Mutations in an antibody Fv modelled against a fungal SHSP domain-containing protein

The surface covered by the antibody Fv lay mainly on β-strands of the target, an SHSP domain-containing protein from Agaricomycetes. The strands presented a tyrosine, an aspartate and several small side chains, bordered by helical residues and by loops bearing a tryptophan and an arginine. All structures and effects on binding were computed rather than measured, based on predicted complexes and assessments of their interfaces.

Target sequence: MCLRTSPSEYKFIAHLREGLSPEMVTVYAKRRCRLAIVVDAWHLEQDSHHEWEIAFTPQDVDMASIRAHLESDGQLNVTVQRRREADPENISPPMFL

Starting design: VH: QVQLQESGPGLVKPSETLSLTCTVSGFSVSRADWHWVRQAPGKGLEWLGVIFKDGNTNYNTPFTSRLTISVDTSKNQFSLKLSSVTAADTAVYYCARLFAYFLPHWGQGTLVTVSS VL: EIVLTQSPDFQSVTPKEKVTITCRASQSVYMSLHWYQQKPDQSPKLLIKHVSQLHSGIPSRFSGSGSGTDFTLTINSLEAEDAATYYCQQYEGGRMTFGQGTKLEIK

Structure prediction before any mutation:
């Protein structure tokens, strides 16, 4: 999974198998500014489950802004909006846990 | 596609054990957490318990002494046993699959009546 | 145990009107609150997950909002097929609870 950073958002990109349906993917906010990304391709025996958890610096992001989009070719895009009022000197990069 | 089907006797005598099986298709029973939920006629949904992937269980407090949930991986099934039943245990019983804290897959439900 | 209290218990509504159902948790569930629809003689059907995310195939007239302890399910422009009982659900600490349900009738 790759991260792309801009002033206004973080974008997480994973290349998954073709033919996954949107209900096999969910993203959600956890406490302490953590993002969970879960993929469960329940029709497959192998390579069927992926989980990512990302920690953000408090105040860097709006956790209510988390969105996921699964493309037909298997590209998963997860976006999180950044807060403009965050102090740049106190922001660490997102950390994969 | 994941499919769940409850099966078992529709009539159970008071003081006996209610026994139900959920047959899972399109998904390995060992790869998820599985729930039982029931609904008495005209009433709301009542969570009974869960069996986790690791084989541990959590039961709703009123049922801790009477409820057993188990898995049979060879048959791709999980089961419910509720001992010492009374008329208050008359309900539709549902099995369900957990995904990310919600239940996207439910069985059709089976009515169990507790009567003499 | 986290108790979920829905309001109202019952509501009779006219088609095309906006309907709001609330769910209040006895403790914070943060953003982990889900909504189901149940029609007579059917299994519950997932509508909304994690407060505001529509499940696949759910019409856009359904929406959800809230956080912490106070949550709302909204149906914009009610359809006749939306007559059903609605439940909220949480799953903190490996222990699940449902709200008591809200029954919607048409007319």
């Amino acid at each position: 999974m790759c991260l792309r950073t801009s002033p206004s958002e973080y974008k997480f990109i994973a290349h998954l198998r073709e033919g996954l349906s949107p209900e096999m993917v969910t993203v959600y906010a956890k406490r302490r500014c953590r993002l969970a990304i879960v993929v469960d391709a329940w029709h497959l025996e192998q390579d069927s489950h992926h989980e990512w958890e990302i920690a953000f610096t408090p105040q860097d992001v709006d956790m209510a802004s988390i969105r996921a989009h699964l493309e037909s070719d298997g590209q998963l895009n997860v976006t999180v909006q950044r807060r403009r009022e965050a102090d740049p000197e106190n922001i660490s990069p997102p950390m994969f846990l | 596609q994941v499919q769940l089907q409850e099966s078992g006797p529709g009539l159970v005598k008071p003081s006996e054990t209610l026994s139900l099986t959920c047959t899972v298709s399109g998904f390995s029973v060992s790869r998820a957490d599985w729930h039982w939920v029931r609904q008495a006629p005209g009433k709301g949904l009542e969570w009974l318990g869960v069996i986790f992937k690791d084989g541990n269980t959590n039961y709703n407090t009123p049922f801790t002494s009477r409820l057993t949930i188990s898995v049979d991986t060879s048959k791709n099934q999980f089961s419910l046993k509720l001992s010492s039943v009374t008329a208050a245990d008359t309900a539709v019983y549902y099995c369900a699959r957990l995904f990310a804290y919600f239940l996207p897959h439910w069985g059709q439900g089976t009515l169990v009546t507790v009567s003499s | 145990e986290i108790v979920l209290t829905q309001s109202p218990d019952f509501q009779s509504v006219t088609p095309k009107e906006k309907v709001t159902i609330t769910c209040r948790a006895s403790q914070s569930v943060y953003m982990s609150l889900h909504w189901y629809q149940q029609k007579p003689d059917q299994s519950p059907k997932l509508l909304i997950k994690h407060v505001s995310q529509l499940h696949s195939g759910i019409p856009s007239r359904f929406s959800g909002s809230g956080s912490g302890t106070d949550f709302t399910l909204t149906i914009n422009s009610l359809e006749a097929e939306d007559a059903a009982t609605y439940y909220c659900q949480q799953y903190e600490g490996g222990r699940m609870t449902f709200g008591q349900g809200t029954k919607l009738e048409i007319k």

Residues were numbered sequentially along each chain, not by an antibody scheme, and those marked heavy or light belong to the binder. Each step introduced one mutation into the working design, the best variant up to that point.

In the first step, heavy Arg31→Ser in CDR-H1 was predicted to reduce affinity relative to the starting design. The arginine had hydrogen-bonded to target Ser48 and the backbone of target Leu44. Serine, probably too short to reach that loop, made no lasting contact and was not kept.

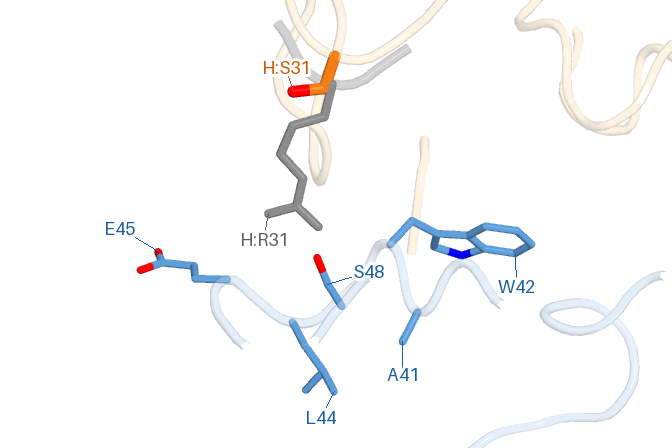
Heavy Arg31→Ser near target Leu44 and Ser48, with the old side chain in gray, the new one in orange and target residues in blue. In every panel, a dashed line is a polar contact in that particular model; the discussion ignores those that don't recur across predictions.

Following heavy His105→Leu in CDR-H3, the modelled complex was less stable. Histidine had rested against target Trp42, whereas leucine found no consistent partner, and heavy Arg31 lost its hydrogen bond to the target Leu44 backbone. A flat ring may suit the tryptophan better than a branched aliphatic group. Histidine was retained.

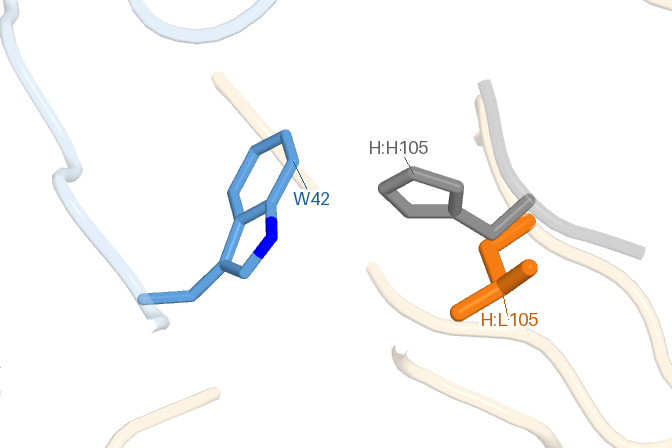
Heavy His105→Leu beside target Trp42.

Carrying heavy Arg31→Glu, the binder was expected to attach less firmly. Like serine, glutamate failed to replace the bonds to target Leu44 and Ser48. Together, these results suggested that the site favored the long reach and hydrogen-bond donors of arginine, which stayed.

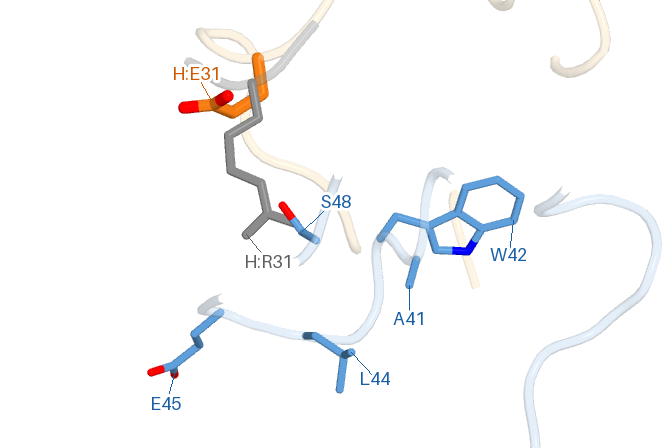
Heavy Arg31→Glu with target Leu44, Glu45 and Ser48.

Heavy Phe99→Glu in CDR-H3 left the predicted hold on the target far looser and was rejected. The phenyl ring had lain against target Met24, Thr26, Val38, Asp40 and Trp42. The variant could not be placed reliably, so its contacts were unknown, but burying a negative charge near target Asp40 would plausibly be costly.

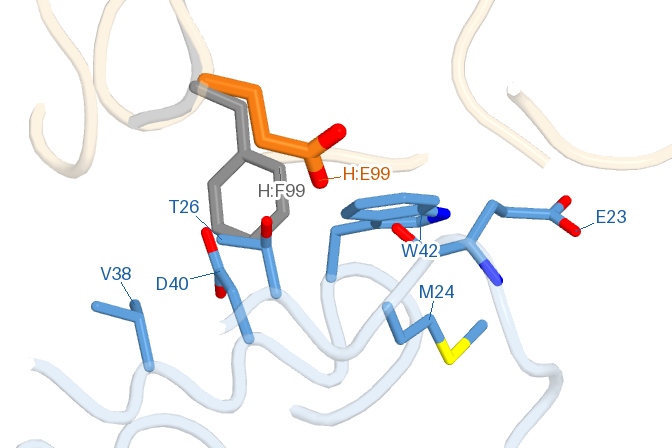
Heavy Phe99→Glu, overlaid on the earlier design's pose, among target Met24, Thr26, Val38, Asp40 and Trp42.

With light Ser28→Arg swapped into CDR-L1, the Fv ended up a much weaker binder in the prediction. The serine backbone had hydrogen-bonded to target Arg31, and no dependable arrangement of the complex emerged for the variant. Added bulk or repulsion between the arginines may have been responsible. Serine remained.

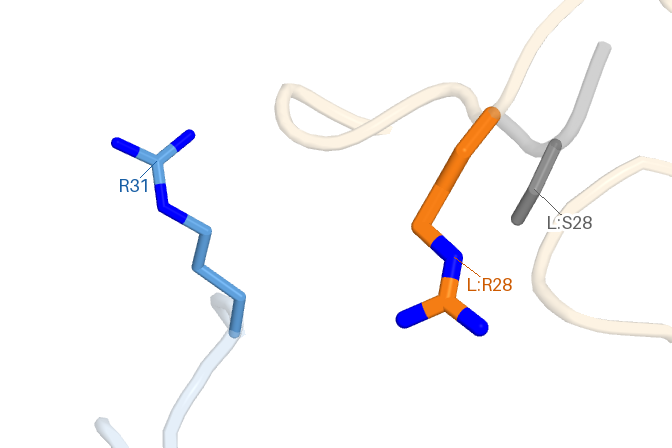
Light Ser28→Arg beside target Arg31.

Heavy Phe99→Ile was predicted to lower affinity compared with the working design and was set aside. Of the ring's former partners, isoleucine touched only target Trp42, suggesting that hydrophobicity alone could not fill the site. Heavy Ala100 gained contact with target Tyr28, while heavy Arg31 lost its bond to the target Leu44 backbone.

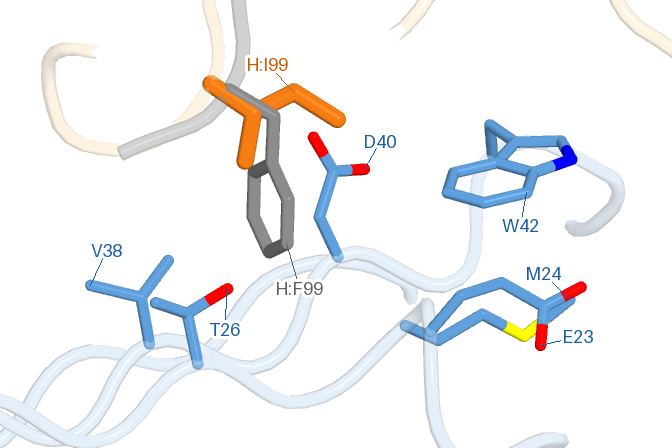
Heavy Phe99→Ile with target Met24, Thr26, Val38, Asp40 and Trp42.

After light Met31→Tyr in CDR-L1, the computed complex was more stable. Methionine had contacted target Ala29; tyrosine kept that contact and also reached target Ala64 in a helix. Its broad, rigid ring probably covered these small side chains more fully. This variant became the working design.

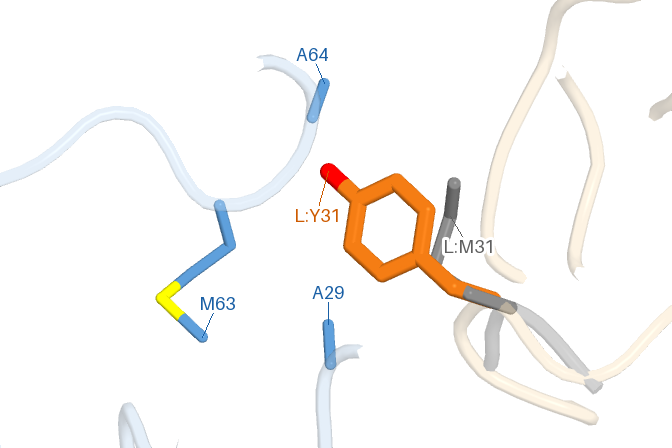
Light Met31→Tyr with target Ala29, Met63 and Ala64.

Bearing light Tyr31→Arg, the binder was predicted to attach far less firmly. Tyrosine had packed against target Ala29 and Ala64, whereas the arginine variant had no trustworthy binding geometry. A flexible, charged side chain seemed a poor match for this nonpolar patch, and tyrosine was kept.

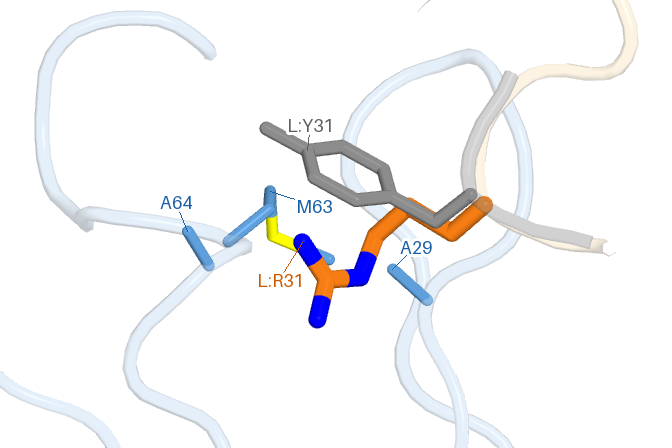
Light Tyr31→Arg, overlaid on the earlier design's pose, near target Ala29, Met63 and Ala64.

Light His50→Ile in CDR-L2 made the modelled grip much looser and was discarded. Either side chain touched target Tyr28, but the variant lost the contact of light Tyr31 with target Ala64, along with a salt bridge that heavy Arg31 made to target Asp40 in the working design. The branched side chain may have shifted how the whole Fv sat.

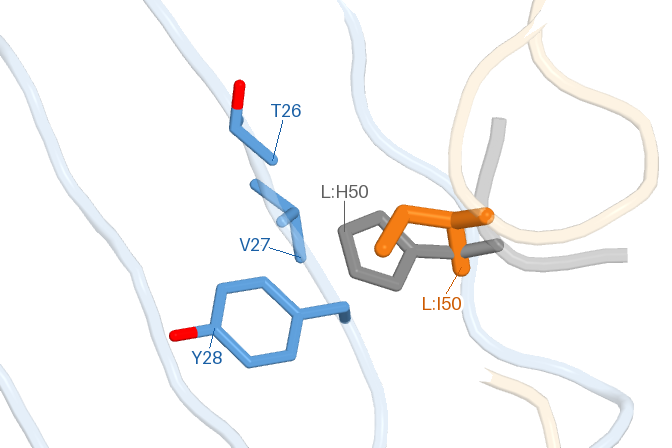
Light His50→Ile with target Thr26, Val27 and Tyr28.

Introducing light Ser52→Asn in CDR-L2 gave a stronger predicted binder. Serine had only grazed target Ala64 and Arg67, while asparagine hydrogen-bonded to the backbone of the former and to the arginine. The longer amide side chain, able both to donate and to accept, apparently closed the gap. It joined light Tyr31 in the working design.

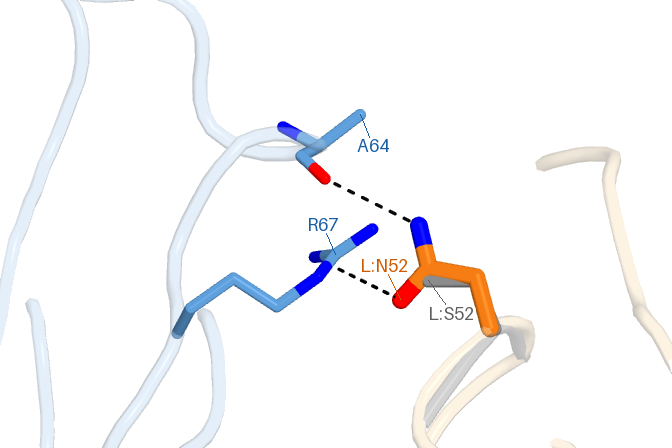
Light Ser52→Asn with target Ala64 and Arg67.

Light Tyr30→Met in CDR-L1 was predicted to reduce affinity sharply. Tyrosine had stretched along target Ala29, Lys30 and Arg31. Methionine contacted only target Arg31, and the backbone hydrogen bond from light Ser28 to that residue disappeared. The ring probably helped seat the entire loop, and it was retained.

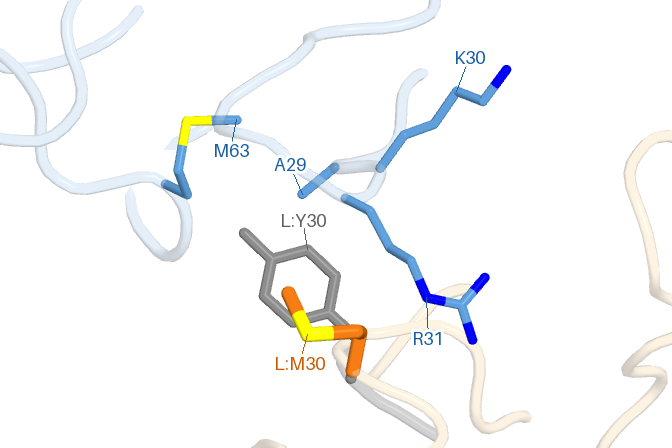
Light Tyr30→Met with target Ala29, Lys30 and Arg31.

When heavy Phe99→Ile was repeated on the updated working design, the modelled complex was far less stable. Packing against target Met24, Thr26, Val38 and Asp40 gave way to contact with target Trp42 alone. Isoleucine again appeared unable to span this surface, and phenylalanine stayed.

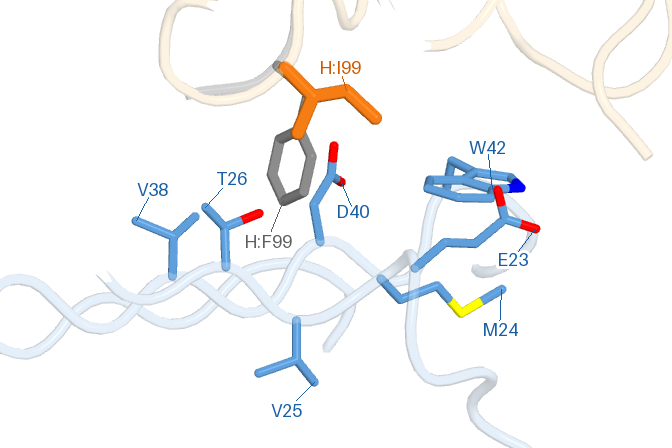
Heavy Phe99→Ile with target Met24, Val25, Thr26, Val38, Asp40 and Trp42.

With heavy Arg97→Ser in CDR-H3, the binder was expected to attach much less firmly. Arginine had formed a salt bridge with target Asp40 and leaned against target Trp42, presumably using both its charge and its length. Serine did neither, and new packing of light Gln53 against target Val27 did not compensate. The mutation was dropped.

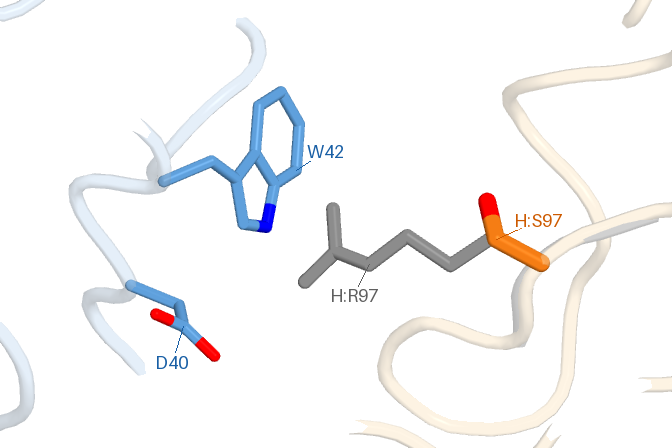
Heavy Arg97→Ser with target Asp40 and Trp42.

Light Ser28→Met left the computed hold far looser and was not adopted. The backbone hydrogen bond to target Arg31 vanished, light Tyr30 lost its packing against target Ala29 and Lys30, and light Tyr31 lost a contact it had by then with target Met63. Since arginine had also fared badly here, size seemed a likelier shared cause than charge.

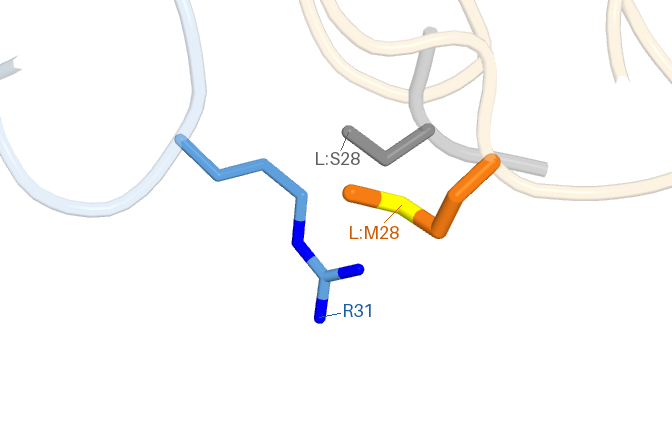
Light Ser28→Met beside target Arg31.

With heavy Trp34→Pro in CDR-H1, the Fv ended up a stronger binder by prediction. Neither residue touched the target consistently, although heavy Phe99 gained contact with target Val25. Proline may have altered the support beneath the binding loops, but the contacts did not establish a cause. The mutation was carried forward.

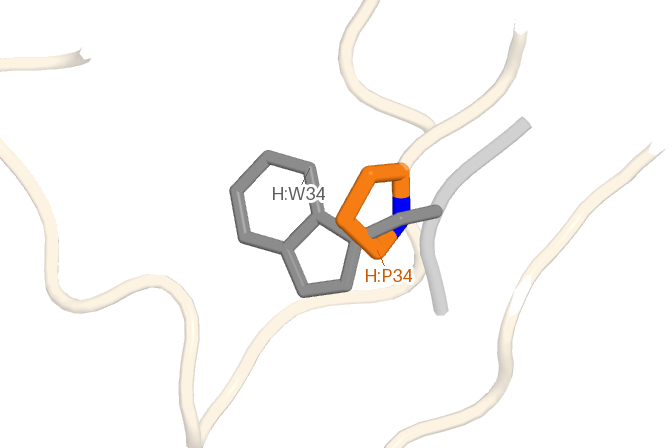
Heavy Trp34→Pro, with no target residue near enough to be drawn.

Heavy Tyr101→Leu in CDR-H3 was predicted to leave affinity about the same. Leucine lay against target Tyr28 as tyrosine had, suggesting that this contact did not require an aromatic ring. With no clear gain, the working design kept tyrosine.

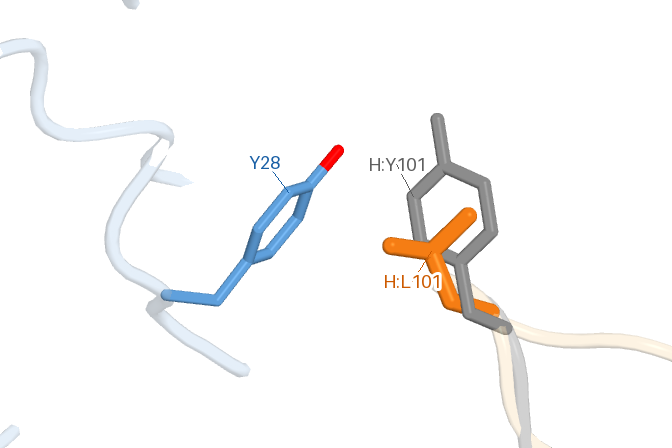
Heavy Tyr101→Leu beside target Tyr28.

The best design overall combined light Met31→Tyr, light Ser52→Asn and heavy Trp34→Pro. Its predicted binding was far better than that of the starting design, and its interface was modelled with confidence.

Final design: VH: QVQLQESGPGLVKPSETLSLTCTVSGFSVSRADPHWVRQAPGKGLEWLGVIFKDGNTNYNTPFTSRLTISVDTSKNQFSLKLSSVTAADTAVYYCARLFAYFLPHWGQGTLVTVSS VL: EIVLTQSPDFQSVTPKEKVTITCRASQSVYYSLHWYQQKPDQSPKLLIKHVNQLHSGIPSRFSGSGSGTDFTLTINSLEAEDAATYYCQQYEGGRMTFGQGTKLEIK

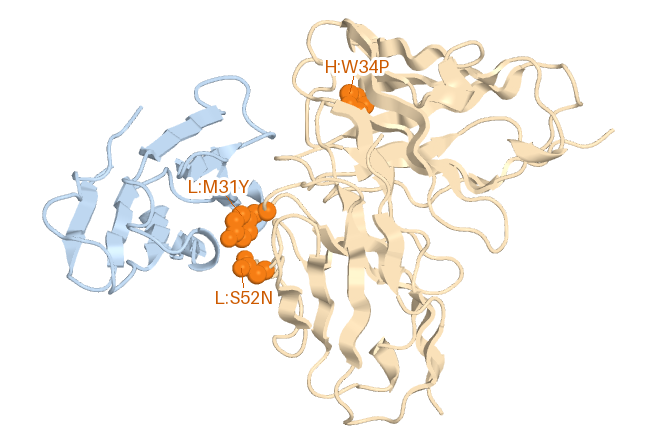
The final complex, with the target in pale blue, the binder in pale orange and side chains that differ from the start as orange spheres.

On the heavy chain, the predictions favored a broad aromatic side chain at heavy Phe99, spread over target Met24, Val25, Thr26 and Val38, and a long cation at heavy Arg97, paired with target Asp40. These residues also surrounded target Trp42, together with heavy Val2, Phe27 and His105, the last of which hydrogen-bonded to target Glu23 in the final model. A long donor was preferred at heavy Arg31, facing the target Leu44 backbone, and proline was preferred to tryptophan at heavy position 34, apparently for indirect reasons.

On the light chain, they favored tyrosines at positions 30 and 31 to cover the region around target Ala29, histidine at 50 against target Tyr28, an amide at 52 to reach target Ala64 and Arg67, and a small serine at 28 beside target Arg31. They argued against bulk at light position 28, charge at heavy position 99 or light position 31, and shorter replacements for heavy Arg31 or Arg97. Exchanging a contacting ring for an aliphatic side chain was likewise disfavored wherever it was tried, except at heavy position 101.